Client: Which surface of the target does this binder cover?

Consultant: It covers an extended strand and the neighbouring helices of adenylate cyclase from Pseudomonas, possibly just one domain of the enzyme. The structures and all effects on binding are presumably sensible estimates from a prediction model, not measurements.

Client: Here is the target: MQAEIAIRIDLPKPIAEAWLQQLRSELRQGFDLHWYDDRYRTVPAGLRSARILEDHPALAGHKRTIGALKAALAMPEKHA

And the starting minibinder, 75 residues long: DVETVSVVIRVPRRDVTPETYTVDGDGPYDVAKLGLPAGGRARRVRRILRRLRRARSFRELRALITALLVVLLSS

Folding the sequences together gives this model.
Amino acid sequence: MQAEIAIRIDLPKPIAEAWLQQLRSELRQGFDLHWYDDRYRTVPAGLRSARILEDHPALAGHKRTIGALKAALAMPEKHA
Amino acid sequence: DVETVSVVIRVPRRDVTPETYTVDGDGPYDVAKLGLPAGGRARRVRRILRRLRRARSFRELRALITALLVVLLSS
């Protein structure tokens, strides 16, 4: 059994969209920074992103936040 | 009126086992009940959560969420 912490943040939709765009850019930049580092360049490309995320909690946090933002922005229509 | 969305970030507690778990019954459920290690890490999480509840700008919110996730995801 694995416990979780859940952090809920209510935001105006345009703010959530701006945050998503910023985090995608920051995550790509983070991967670009490390992709050919000696530590990672010998890791097969299919596994390299996971290895980089293990070592860089800020990037892992960005990825989790991106997933949460995408889910929130894709929410189905409300029912009465 | 601007439509709002509810953003939920979930973090597994992979740094906690029953033997290292310190139950702190005086904190919020999202910190004490999640069994974060006692001391510096748990104190940092509580401090960040207090600041999050008082954040007045989006820039501050983003910085605090990033800091929180770094603490929670660090080994």

How do they fit together?

Consultant: The binder's first strand pairs with the target's backbone from Ala3 to Lys13. Its second helix lies against target side chains including Ile5, Ile7, Ile9 and Trp19, and reaches the target helix bearing Pro57 and Arg64.

Client: With that as the working design, what do the binder edits D30E and L73R do?

Consultant: They are expected to hurt badly. Binder Leu73 rests against target Ala60 and Arg64, while binder Asp30 has no steady partner. The mutant cannot be placed reliably. An arginine beside target Arg64 may be repelled, but neither edit is tested alone.

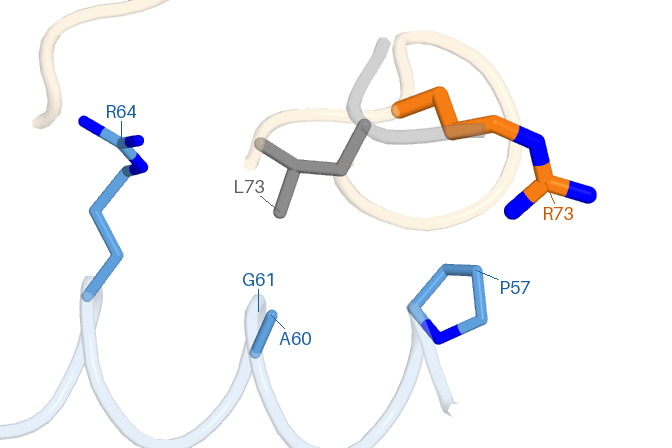
L73R near target Ala60 and Arg64, with the old side chain gray, the new one orange and target residues blue. These views use one predicted model apiece and draw its polar contacts as dashes; the discussion ignores those that don't recur across predictions.

Client: What about V5M, I9L, R13P and L73F?

Consultant: These should also hurt greatly, leaving no trustworthy bound structure. Binder Val5, Ile9 and Arg13 normally pair with the target strand. Proline cannot donate a backbone hydrogen bond, and methionine and leucine lack the beta branching that suits strands, so the pairing may suffer.

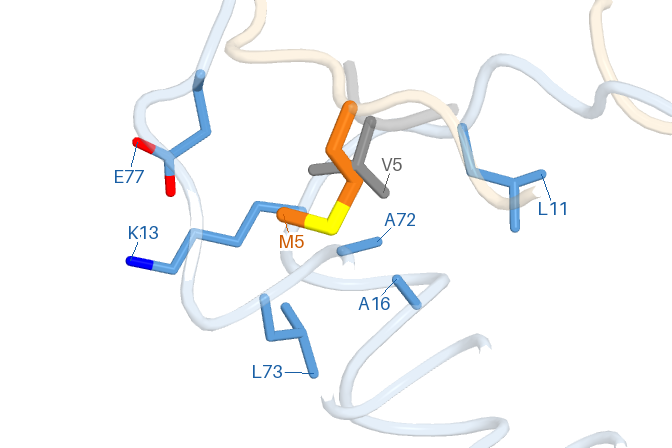
V5M beside target Leu11, Lys13, Ala72 and Leu73.

Client: And R10K, L34M, R62T and L73S?

Consultant: Expect this mutant to hurt a lot. In the binder, Lys10 lacks arginine's salt bridge to target Glu4, Met34 only grazes target Ile5, and Ser73 lets go of target Ala60 and Arg64. Thr62 hydrogen-bonds to target Trp19, where arginine bonds to Gln22. The losses probably outweigh the new contacts.

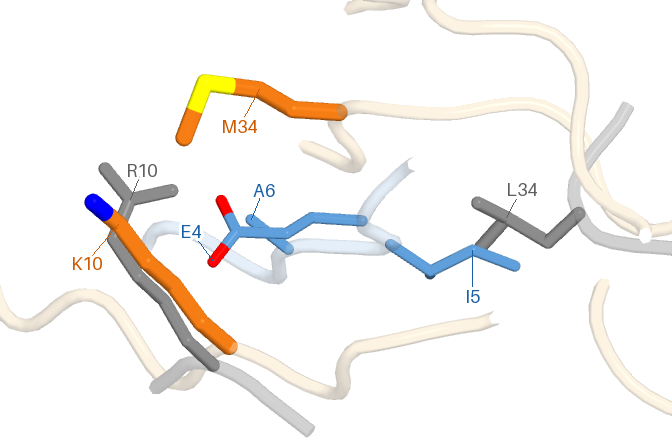
R10K and L34M with target Glu4, Ile5 and Ala6.

Client: How does D30N with L73G fare?

Consultant: The pair is expected to hurt. Binder Asn30 gains a backbone hydrogen bond to target Asp10, but Gly73 has no side chain to cover target Ala60 and Arg64. Glycine may also loosen the binder's helix.

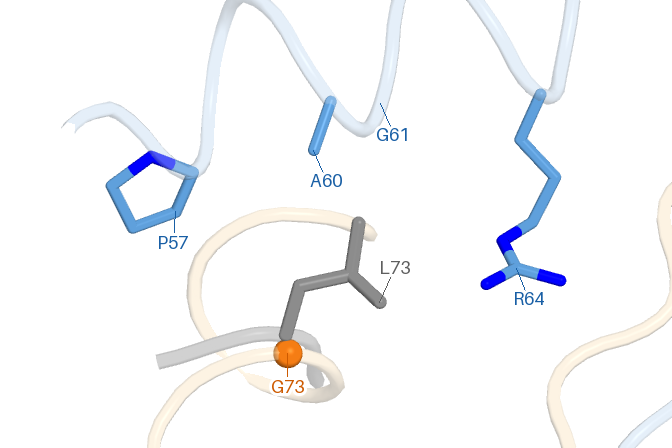
L73G opposite target Ala60, Gly61 and Arg64.

Client: What happens with V5L, I9Q, F58L and L69F?

Consultant: They are predicted to hurt severely. No dependable complex emerges, so I can only infer why. Binder Gln9 puts a polar group where isoleucine meets target Arg64, Thr65 and Ala68. Binder Leu58 offers target Ile15 and Trp19 less surface than phenylalanine, and Phe69 may crowd target Gly61.

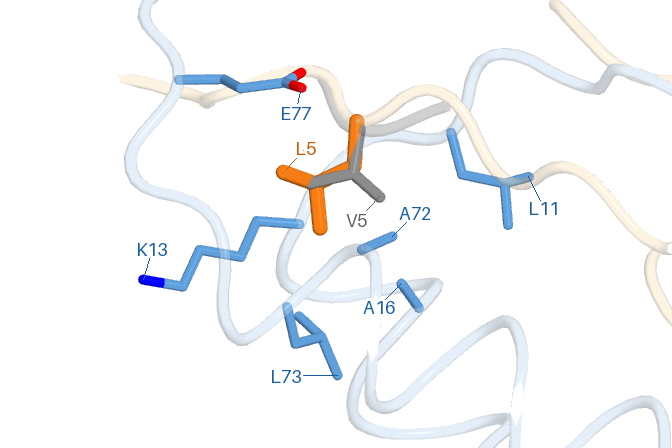
V5L among target Leu11, Lys13, Ala72 and Leu73.

Client: What about T4R, V7A, Y29R and K33I?

Consultant: Together they are expected to help, and this mutant becomes the working design. Binder Arg4 keeps threonine's contact with target Leu11, reaches Pro12 and hydrogen-bonds to the backbone of Asp10. Binder Ala7 retains target Ala68 and Leu69 but loses Ala72.

In the binder's third strand, Ile33 meets target Ile7 and Arg29 brushes target Asp10 and Leu11, where neither predecessor has a steady contact. Binder Val31 also settles against target Ile9. Replacing lysine with a hydrophobic residue plausibly draws this strand in, though no single edit can take the credit.

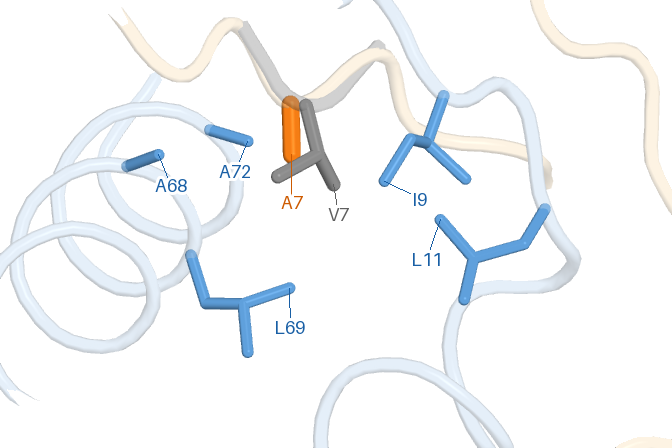
V7A facing target Ile9, Ala68, Leu69 and Ala72.

Client: From there, what do V11Y and I33V do?

Consultant: They should hurt considerably. Binder Tyr11 keeps the backbone bond to target Ile5 and adds contact with Arg64, while the shorter Val33 only skims target Ile7. Thinner hydrophobic contact or an awkward tyrosine ring could be responsible.

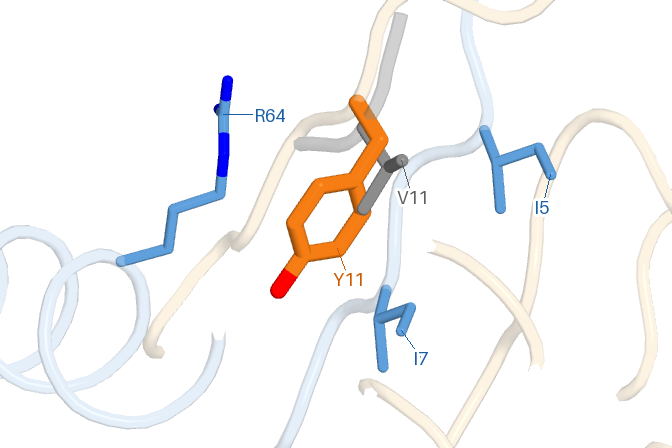
V11Y near target Ile5, Ile7 and Arg64.

Client: And R4I with V70W?

Consultant: Predicted binding hardly changes, so the working design stays. Binder Ile4 loses the hydrogen bond but still lies along target Asp10 to Pro12. Binder Trp70 covers target Pro57 and Ala58 just as valine does, so its bulk seems to add nothing.

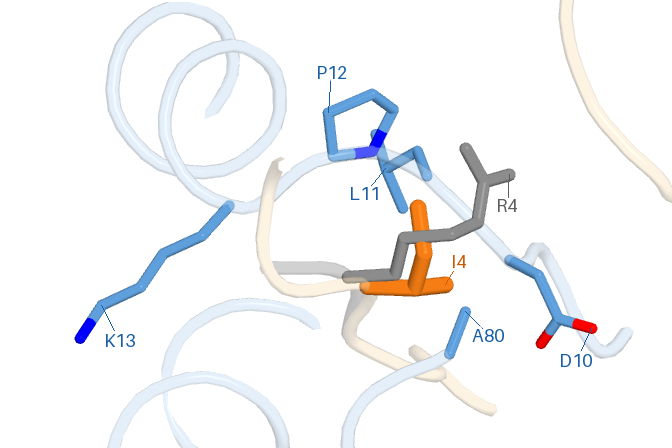
R4I alongside target Asp10, Leu11 and Pro12.

Client: How about V5Y and I33T?

Consultant: That combination is expected to hurt. Binder Tyr5 keeps valine's partners, but the smaller, more polar Thr33 loses target Ile7, and binder Glu3 loses its salt bridge to target Lys13. New backbone bonds from binder Glu19 and Tyr21 suggest a rearranged sheet that does not compensate.

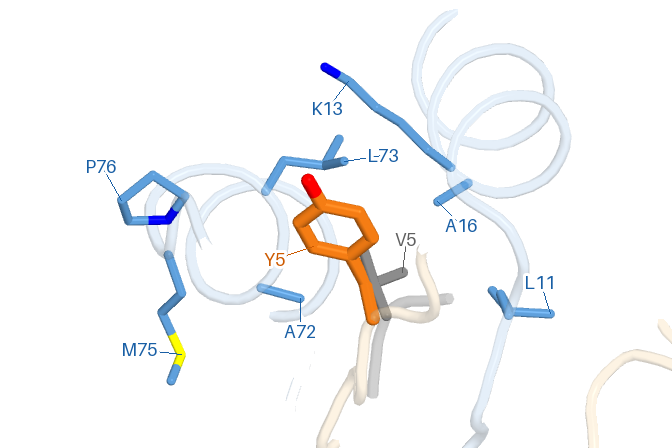
V5Y next to target Leu11, Lys13, Ala72 and Leu73.

Client: What comes of A7I, D30R, R59A and I65L?

Consultant: They are expected neither to help nor to hurt, and are not kept. Binder Ile7 adds side-chain contact with target Ile9, Trp19 and Ala72, and Arg30 removes a like-charge pairing with target Asp10. Binder Leu65 keeps isoleucine's partners, and position 59 stays unengaged. The contacts don't explain the lack of gain.

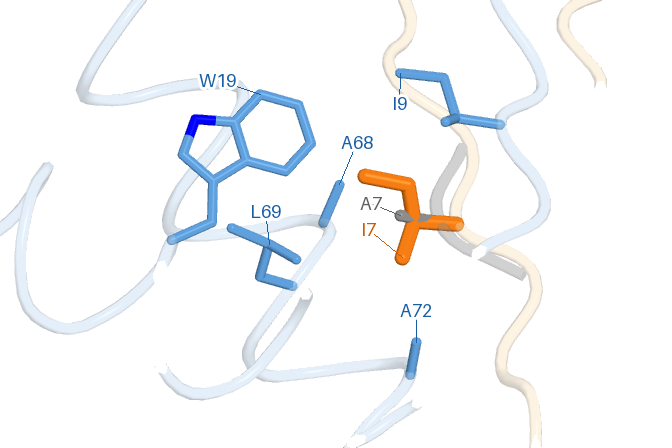
A7I amid target Ile9, Trp19, Ala68, Leu69 and Ala72.

Client: And R4T with L34V?

Consultant: The prediction is essentially level, and the working design stands. Binder Thr4 gives up the hydrogen bond to target Asp10 and the contact with Pro12. Binder Val34 loses leucine's side-chain contact with target Ala6 but keeps the backbone bond. Since this restores the original threonine, Arg4 appears dispensable here.

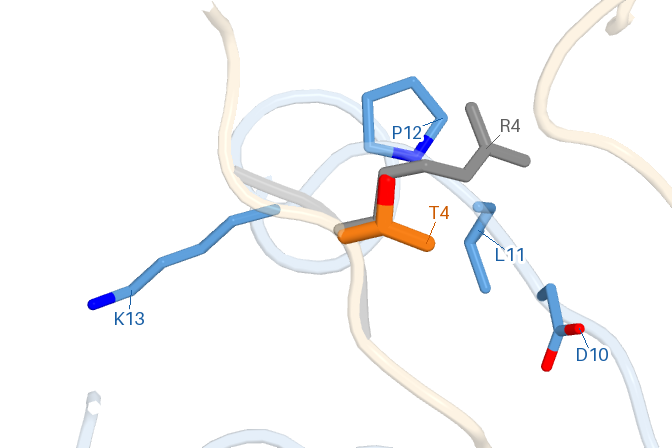
R4T by target Asp10, Leu11 and Pro12.

Client: What do V5Q and S6D do?

Consultant: They are expected to hurt sharply, and the binder's placement becomes uncertain. Binder Ser6 hydrogen-bonds to target Asp10, so aspartate there would bring negative charges together. Binder Gln5 would put a polar amide where valine meets target Ala72 and Leu73. Either could unsettle the strand.

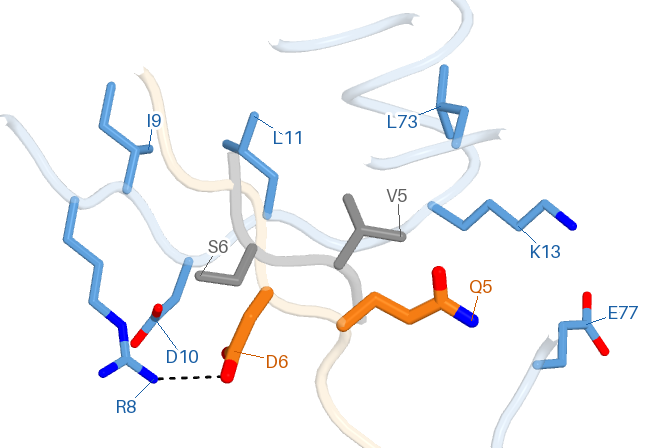
V5Q and S6D with target Asp10, Leu11, Lys13 and Leu73.

Client: How do L72W and S74V turn out?

Consultant: Expect them to hurt substantially. Binder Trp72 still contacts target Ile5, and Val74 sits more firmly than serine against target Pro57. However, the binder's third strand loses contact with target Pro12 and Ile9, along with its backbone bond to Ala6. Perhaps the large indole displaces that strand.

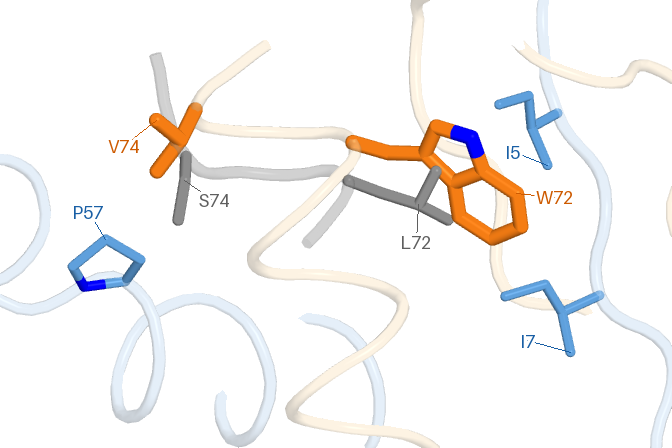
L72W and S74V near target Ile5, Ile7 and Pro57.

Client: What about A32E and L34R?

Consultant: This mutant is predicted to help, and both edits join the working design. Binder Ala32 offers target Arg8 only backbone pairing, whereas Glu32 adds side-chain contact and a salt bridge. Binder Arg34 keeps the backbone bond to target Ala6 without leucine's packing. The charge pair is the likelier cause, though it is not isolated.

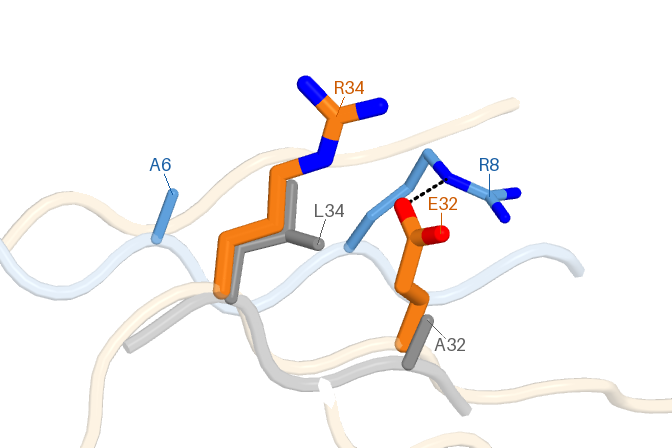
A32E and L34R across from target Ala6 and Arg8.

Client: And R4K with L36Y?

Consultant: Those are expected to hurt. Binder Lys4 keeps target Leu11 but loses Pro12 and the hydrogen bond to Asp10. Either residue at binder position 36 only grazes target Ile5. Threonine at position 4 gives up the same interactions without evident cost, so the contacts leave this unexplained.

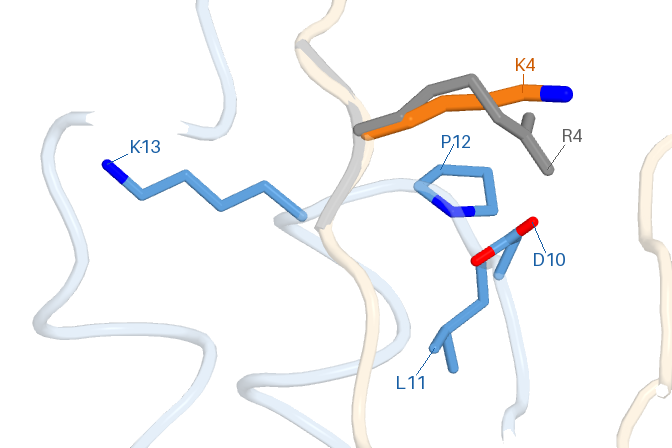
R4K beside target Asp10, Leu11 and Pro12.

Client: What happens with P28G and L61F?

Consultant: They should help, and both are carried forward. Binder Leu61 has no steady target contact, but the larger Phe61 reaches target Ile9 and Trp19. Binder Gly28, like the proline, makes only glancing contact around target Pro12. Filling out the hydrophobic cluster probably matters more, although glycine's flexibility may contribute. Meanwhile, binder Val5 loses target Leu73, and binder Ile9 loses target Arg64.

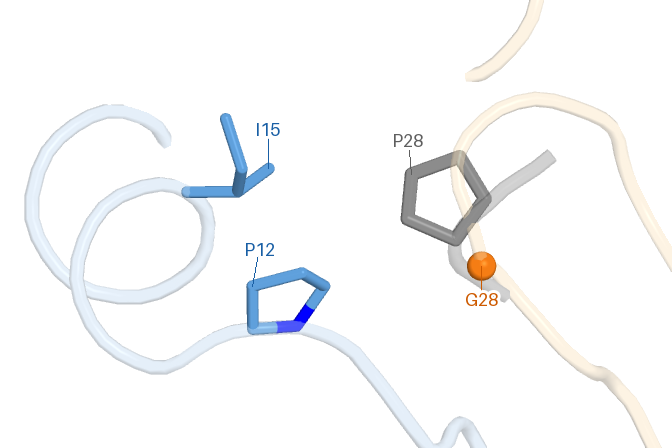
P28G near target Pro12 and Ile15.

Client: Which design comes out best overall?

Consultant: The one carrying T4R, V7A, P28G, Y29R, A32E, K33I, L34R and L61F. Together these edits are expected to help greatly relative to the start, and the interface is predicted with confidence.

Its sequence is: DVERVSAVIRVPRRDVTPETYTVDGDGGRDVEIRGLPAGGRARRVRRILRRLRRARSFREFRALITALLVVLLSS

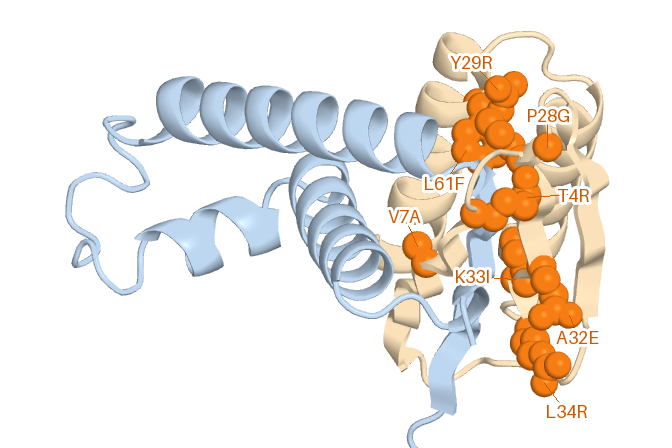
The final complex, with the target pale blue, the binder pale orange and side chains that differ from the start as orange spheres.

Client: So what does this target want from a binder?

Consultant: The predictions favor pairing with both edges of the target's strand. The binder's first strand takes one edge, while its residues 30, 32 and 34 bond to target Asp10, Arg8 and Ala6 on the other. Along these binder strands, the favored design has hydrophobic Val5, Ile9 and Ile33, a small hydrogen-bonding Ser6, and complementary charges: Glu3, Arg10 and Glu32 opposite target Lys13, Glu4 and Arg8.

On the binder's helix, they favor aromatic Phe58 and Phe61 with an aliphatic residue at 65 around target Trp19, and leucines at 72 and 73. Binder positions 7, 34 and 70 look tolerant.

As for what to avoid, every mutant that replaces binder Val5 or Leu73, or shrinks Ile33, is predicted to bind worse. So are those with proline at binder position 13, an acid at 6, or a large ring at 11 or 72. Those edits all come with others, so each warning is an inference.